Engineer: The target is a DUF3052 domain-containing protein: MAGYSGTPLVQKLGIKPGHRIATVSEPPSFDKALGALPEGAAFVGSTAKNVDVVVAFETDAKQFQKHLPGLASRIKQDGMIWIAWPKKASGVQTDLTEDPIRNFALKLGLVDIKVCAIDETWSGLKLVIRKENRAKAAKK

The starting antibody Fv, numbered sequentially along each chain, is: VH: EVQLQQSGPELVKPGASVKISCKASGYTFTDYIMHWVKQSHGKSLEWVGYTDAFLEKIGYNQKFKSKATLTLDNSSRTAYMELRSLTSEDSAVYYCVREDSEKSSGGLDYWGQGTTLTVSS VL: DIKMTQSPSSMYASLGERVTITCKASQGIYNKLSWFQQKPGKSPKTLIYRASNLLDGVPSRFSGSGSGQDYSLTISSLEYEDMGIYYCLQYYSKPWTFGAGTKLELK

Which site are we discussing?

Analyst: A target surface comprising the loop from Ala42 to Lys49, strand residues Arg20 and Val24, and helical patches around Asp31 and from Lys66 to Arg74. All structures and binding outcomes here are computed predictions, not measurements.

Engineer: What happens with heavy-chain Ile33Thr and Phe54Met plus light-chain Lys32Arg?

Analyst: The starting antibody, our template, has no reliable placement, so its contacts are unknown. This variant ranks worse and is also unplaced, leaving no structural explanation.

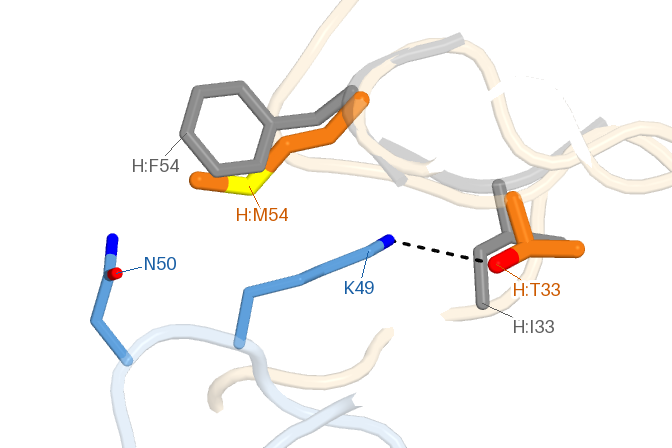
Heavy-chain Phe54Met and Ile33Thr are shown with old side chains in gray, new ones in orange, and target Lys49 and Asn50 in blue. Throughout, dashed lines are the polar contacts of just the one model drawn; the discussion ignores those that don't recur across predictions.

Engineer: And heavy-chain Tyr32Trp with Asp52Trp?

Analyst: Neither original residue has known contacts. The pair is predicted to impair binding, and the placement stays uncertain.

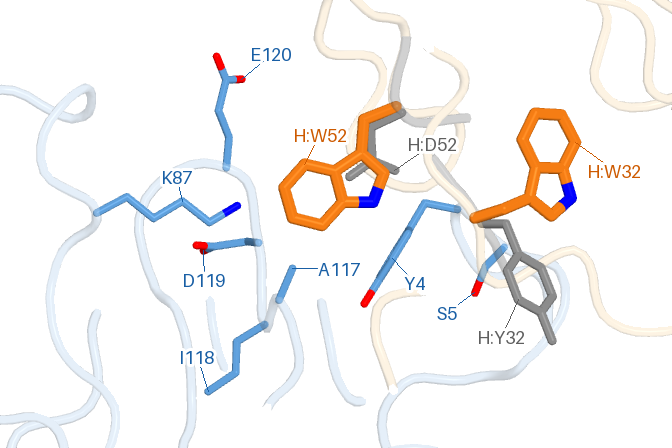
Heavy-chain Tyr32Trp and Asp52Trp appear with target Tyr4, Lys87 and Ala117 through Glu120.

Engineer: Heavy-chain Phe54Met with Glu56Tyr?

Analyst: Again the original contacts are unknown. The variant comes out behind in the prediction, with no dependable structure to say why.

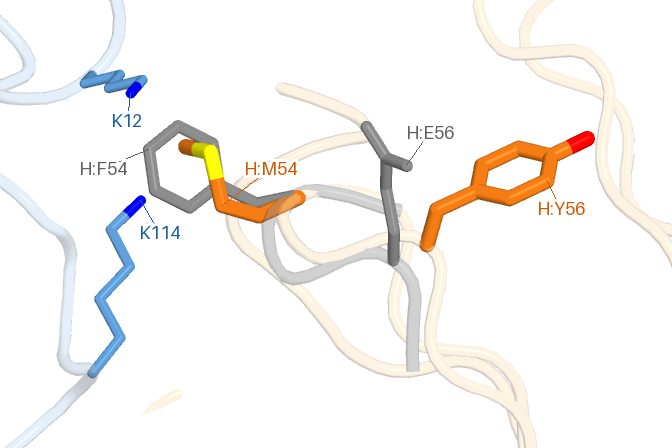
Heavy-chain Phe54Met and Glu56Tyr appear with target Lys12 and Lys114.

Engineer: How about heavy-chain Ser105Pro with light-chain Tyr92Ser?

Analyst: Neither old residue has an assignable partner. This variant ranks better and becomes the template, now with a definite placement. Its Pro105 makes no consistent contact, and its Ser92 only grazes target Pro28. Proline may stiffen CDR-H3, or serine may relieve crowding, but their effects cannot be separated.

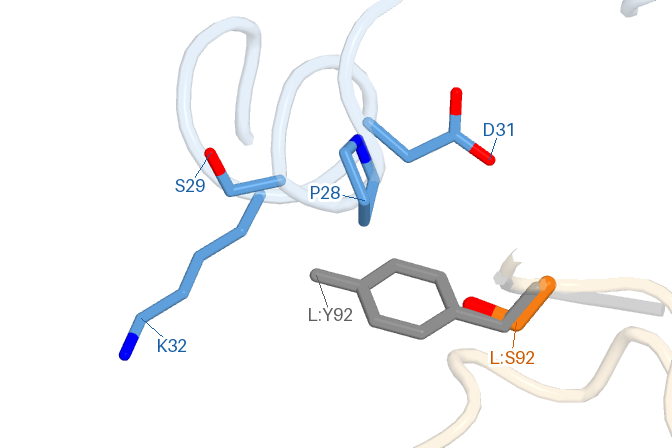
Light-chain Tyr92Ser appears with target Pro28, Asp31 and Lys32.

Engineer: What does heavy-chain Ser101Asp do?

Analyst: Ser101 forms a backbone-to-backbone hydrogen bond with target Gly45 and rests against Thr47. The change is expected to reduce affinity sharply, and the placement becomes unreliable. This template may not accommodate a negative charge so close to the target loop.

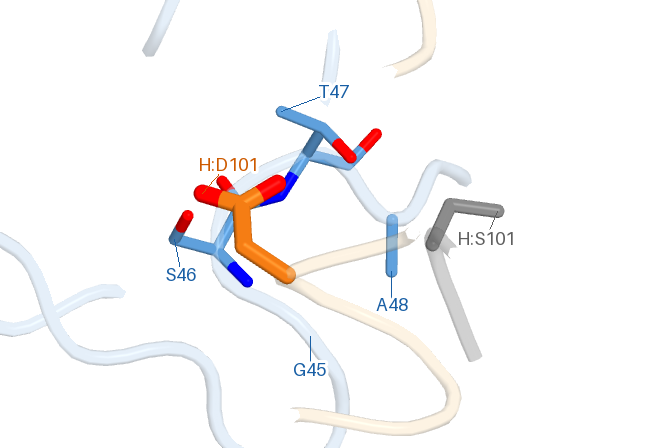
Heavy-chain Ser101Asp appears with target Gly45 through Ala48.

Engineer: Heavy-chain Lys57Leu with light-chain Lys94Arg?

Analyst: Lys57 hydrogen-bonds to target Ser25 and lies against His67, while Lys94 has no regular partner. The variant is predicted to bind much more weakly. It has no settled placement, and neither change can be singled out.

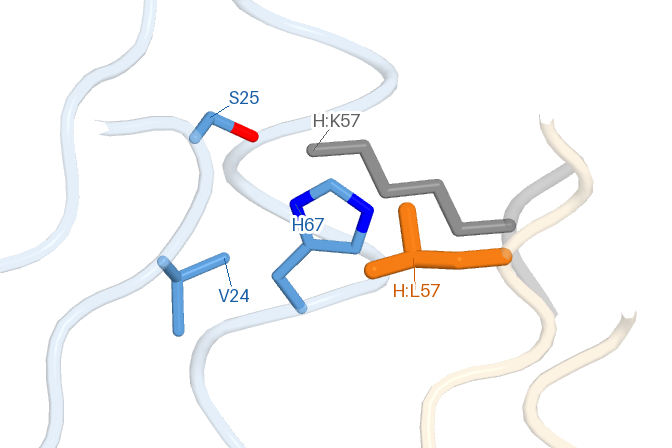
Heavy-chain Lys57Leu appears with target Val24, Ser25 and His67.

Engineer: And heavy-chain Ser101Asp with light-chain Tyr30Trp?

Analyst: Ser101 meets target Gly45 and Thr47, and Tyr30 leans on target Lys32. This ranks far worse, with no trustworthy placement. Aspartate alone does the same, so we learn little about tryptophan.

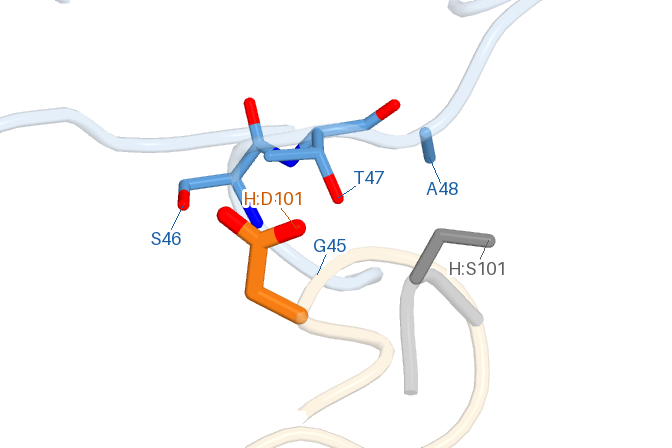
Heavy-chain Ser101Asp is drawn with target Gly45 through Ala48.

Engineer: What if heavy-chain Lys57Leu and Ser101Asp accompany light-chain Lys94Arg?

Analyst: The old heavy-chain residues touch target Ser25, His67, Gly45 and Thr47; Lys94 touches nothing consistently. The combination is predicted to impair binding severely and cannot be placed reliably. The two unfavorable sets apparently do not compensate for each other.

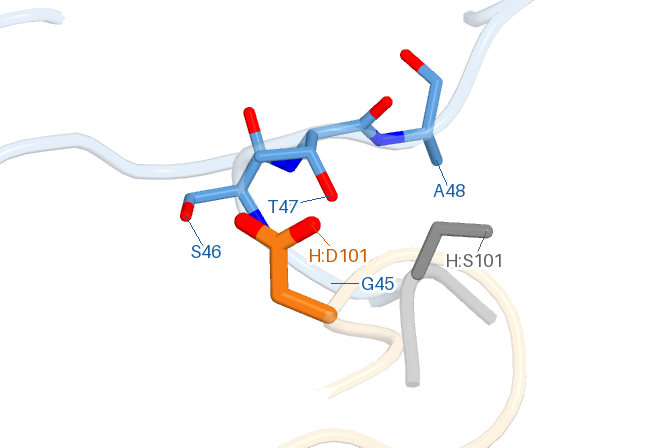
Target Gly45 through Ala48 are shown with heavy-chain Ser101Asp.

Engineer: What about heavy-chain Lys57Ile?

Analyst: It replaces the CDR-H2 lysine touching target Ser25 and His67. It is expected to enhance affinity greatly and enters the template. Ile57 keeps the His67 contact without the Ser25 bond. Heavy-chain Asp52 gains a hydrogen bond to target Ser46, and heavy-chain Ser101 engages Gly45 and the Thr47 backbone further, though light-chain Lys32 loses its salt bridge to target Glu26. A compact hydrophobic residue may seat the heavy chain better. The earlier leucine differs in branching and always comes with other changes, so either could explain the contrast.

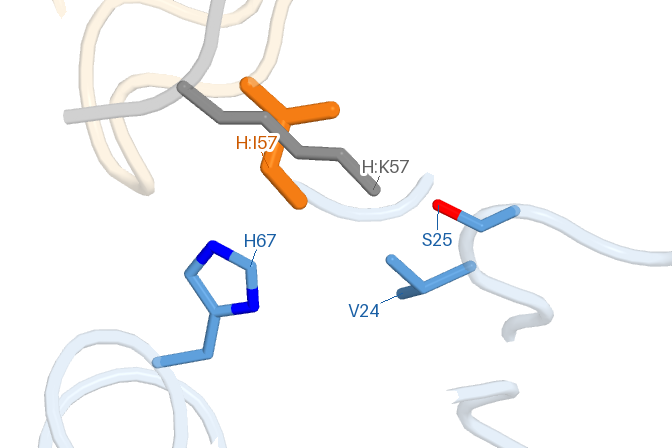
Heavy-chain Lys57Ile appears with target Val24, Ser25 and His67.

Engineer: Heavy-chain Ser101Asp with light-chain Lys94Arg and Pro95Gln?

Analyst: Ser101 now fits against target Gly45, Thr47 and Ala48, Lys94 forms a salt bridge with target Glu26, and Pro95 has no stable contact. The variant comes out far behind in the prediction, its placement uncertain. Aspartate is a plausible cause, though not isolated here.

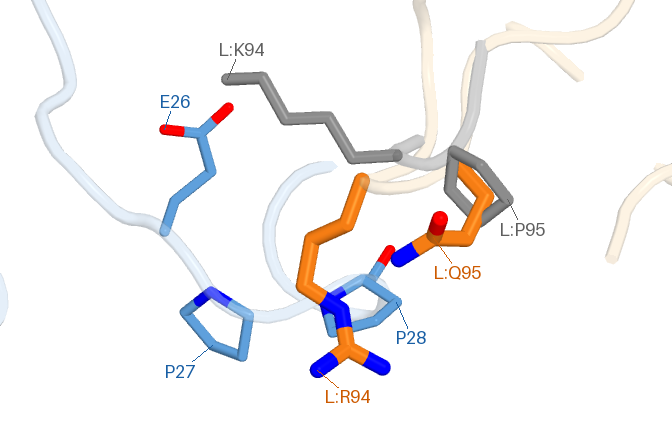
Light-chain Lys94Arg and Pro95Gln appear with target Glu26, Pro27 and Pro28.

Engineer: And just heavy-chain Ser101Asp with light-chain Lys94Arg?

Analyst: The same loop contacts and Glu26 bridge are involved. This also ranks far worse and is unplaced, so the drop does not require replacing the proline.

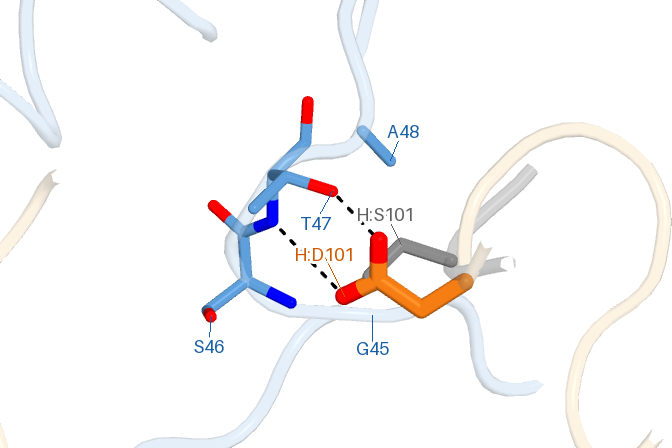
Heavy-chain Ser101Asp is shown beside target Gly45 through Ala48.

Engineer: What about heavy-chain Phe54Leu and Gly107Leu with light-chain Lys94Arg?

Analyst: Phe54 lies against target Gly70 and Arg74, Gly107 has no regular partner, and Lys94 pairs with target Glu26. The variant is predicted to bind more tightly and becomes the template. Leu54 touches target Thr47 and Arg74, while Leu107 and Arg94 make no lasting contact. Heavy-chain Glu102 and Pro105 gain packing against target Lys49 and Phe43, respectively. Heavy-chain Ser101 loses its bond to the Thr47 backbone, and light-chain contacts with target Asp31 and Pro28 are lost. CDR-H3 may settle more favorably, but no single change earns the credit.

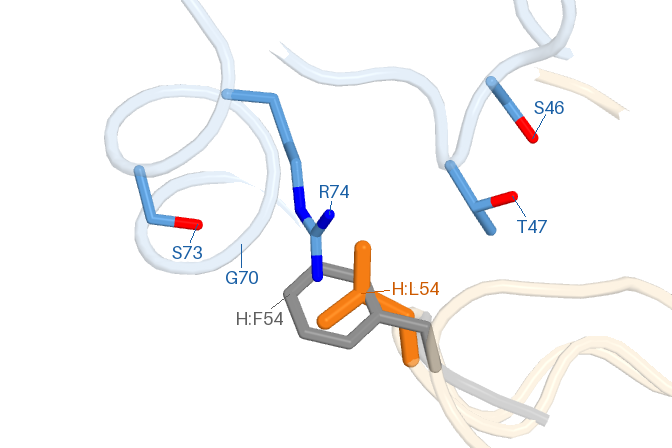
Heavy-chain Phe54Leu appears with target Thr47, Gly70 and Arg74.

Engineer: And heavy-chain Leu54Phe, Glu99Arg and Ser101Asp?

Analyst: Leu54 touches target Thr47 and Arg74, Glu99 brushes Gly45, and Ser101 hydrogen-bonds to Gly45 and Thr47. Together the changes are predicted to improve binding, and all enter the template. Phe54 returns to target Gly70 and Arg74, while Arg99 only skims Gly45 and Ser46. Asp101 keeps serine's contacts and adds hydrogen bonds to the target backbone at Ser46 and Thr47.

A carboxylate suits backbone NH groups. Reversing the nearby charge at heavy-chain 99 may be what lets aspartate fit here, although the template also differs from those of the earlier aspartate variants.

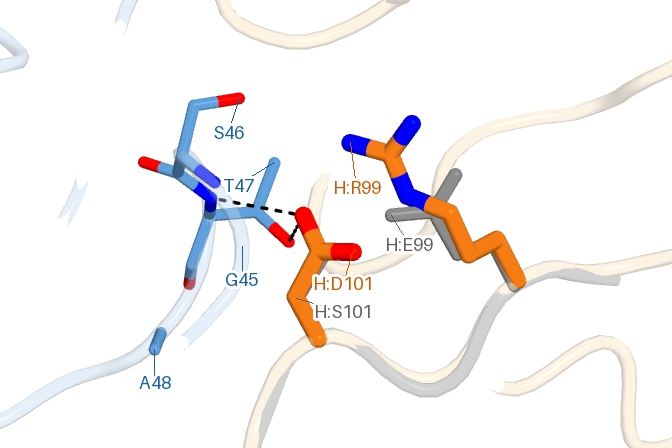
Heavy-chain Ser101Asp and Glu99Arg appear with target Gly45 through Ala48.

Engineer: Heavy-chain Phe54Tyr with Ser104Asp?

Analyst: Phe54 sits on target Gly70 and Arg74, and Ser104 lightly contacts Phe43 through Gly45. The pair is expected to reduce affinity greatly, leaving no reliable placement. The added hydroxyl or the extra charge might disturb a close fit.

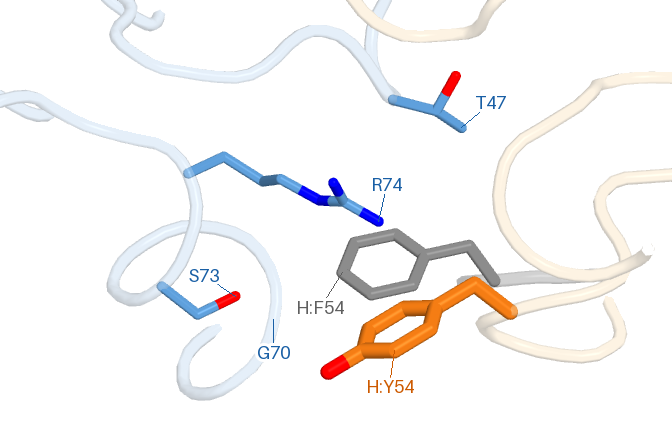
Heavy-chain Phe54Tyr appears with target Thr47, Gly70, Ser73 and Arg74.

Engineer: What does heavy-chain Pro105Phe do?

Analyst: Pro105 rests on target Phe43 and Val44. The variant ranks worse. Phenylalanine keeps both contacts, reaches Gly45 and adds a backbone hydrogen bond with Phe43, so the contacts do not explain the result. Proline's rigidity may matter.

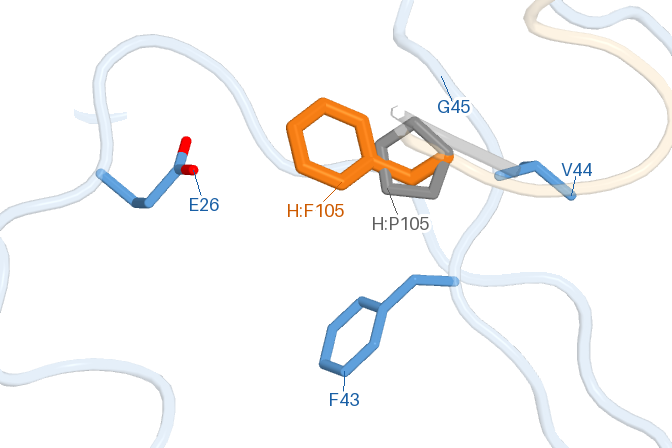
Heavy-chain Pro105Phe appears with target Phe43, Val44 and Gly45.

Engineer: And heavy-chain Phe54Ser and Glu102Gln with light-chain Ser92Gln?

Analyst: Phe54 meets target Gly70 and Arg74, Glu102 forms a salt bridge with target Arg20, and Ser92 hydrogen-bonds to target Asp31. The variant is predicted to bind far more weakly. Those interactions disappear, although Gln102 retains glutamate's other contacts. Heavy-chain Asp31 also loses its bonds to target Thr47 and Arg74. The losses probably add up.

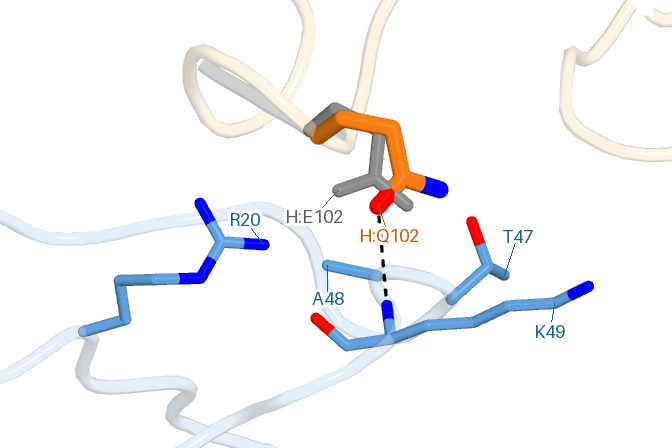
Heavy-chain Glu102Gln appears with target Arg20, Ala48 and Lys49.

Engineer: Which design leads overall?

Analyst: The one carrying heavy-chain Lys57Ile, Glu99Arg, Ser101Asp, Ser105Pro and Gly107Leu, with light-chain Tyr92Ser and Lys94Arg. It ranks far better than the start: VH: EVQLQQSGPELVKPGASVKISCKASGYTFTDYIMHWVKQSHGKSLEWVGYTDAFLEIIGYNQKFKSKATLTLDNSSRTAYMELRSLTSEDSAVYYCVRRDDEKSPGLLDYWGQGTTLTVSS VL: DIKMTQSPSSMYASLGERVTITCKASQGIYNKLSWFQQKPGKSPKTLIYRASNLLDGVPSRFSGSGSGQDYSLTISSLEYEDMGIYYCLQYSSRPWTFGAGTKLELK

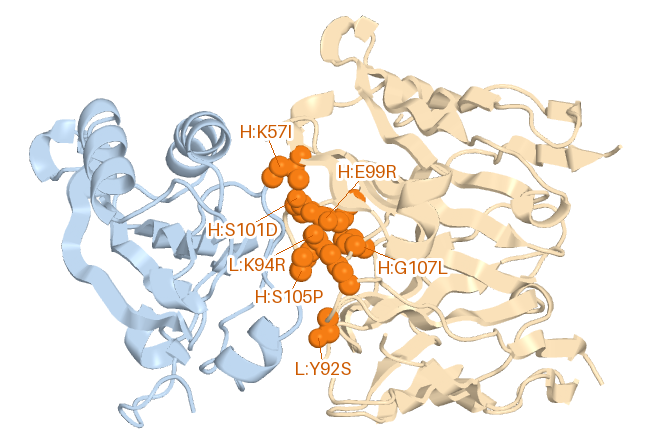
The whole final complex shows the target in pale blue, the binder in pale orange and changed side chains as orange spheres.

Engineer: What does this target want from a binder?

Analyst: The predictions favor hydrophobic heavy-chain residues along the target helix: Phe54 against Gly70 and Arg74, Leu55 against His67 and Leu71, and Ile57 against His67, the only gain traced to a single change. Along the target loop, they favor heavy-chain Pro105 on Phe43 and Val44, and a small hydrogen-bonding residue at 101, either serine or aspartate accompanied by Arg99.

Complementary charges surround these contacts. Heavy-chain Asp31 pairs with target Lys49 and Arg74, heavy-chain Glu56 with Lys66, and heavy-chain Glu102 with Arg20. Target Asp31 takes a salt bridge from light-chain Lys32 and a hydrogen bond from light-chain Ser92.

In the heavy chain, the predictions disfavor Asp101 while Glu99 remains, and phenylalanine at 105. Polar replacements at 54 and a neutral residue at 102 also look unfavorable, though that evidence comes only from combined changes.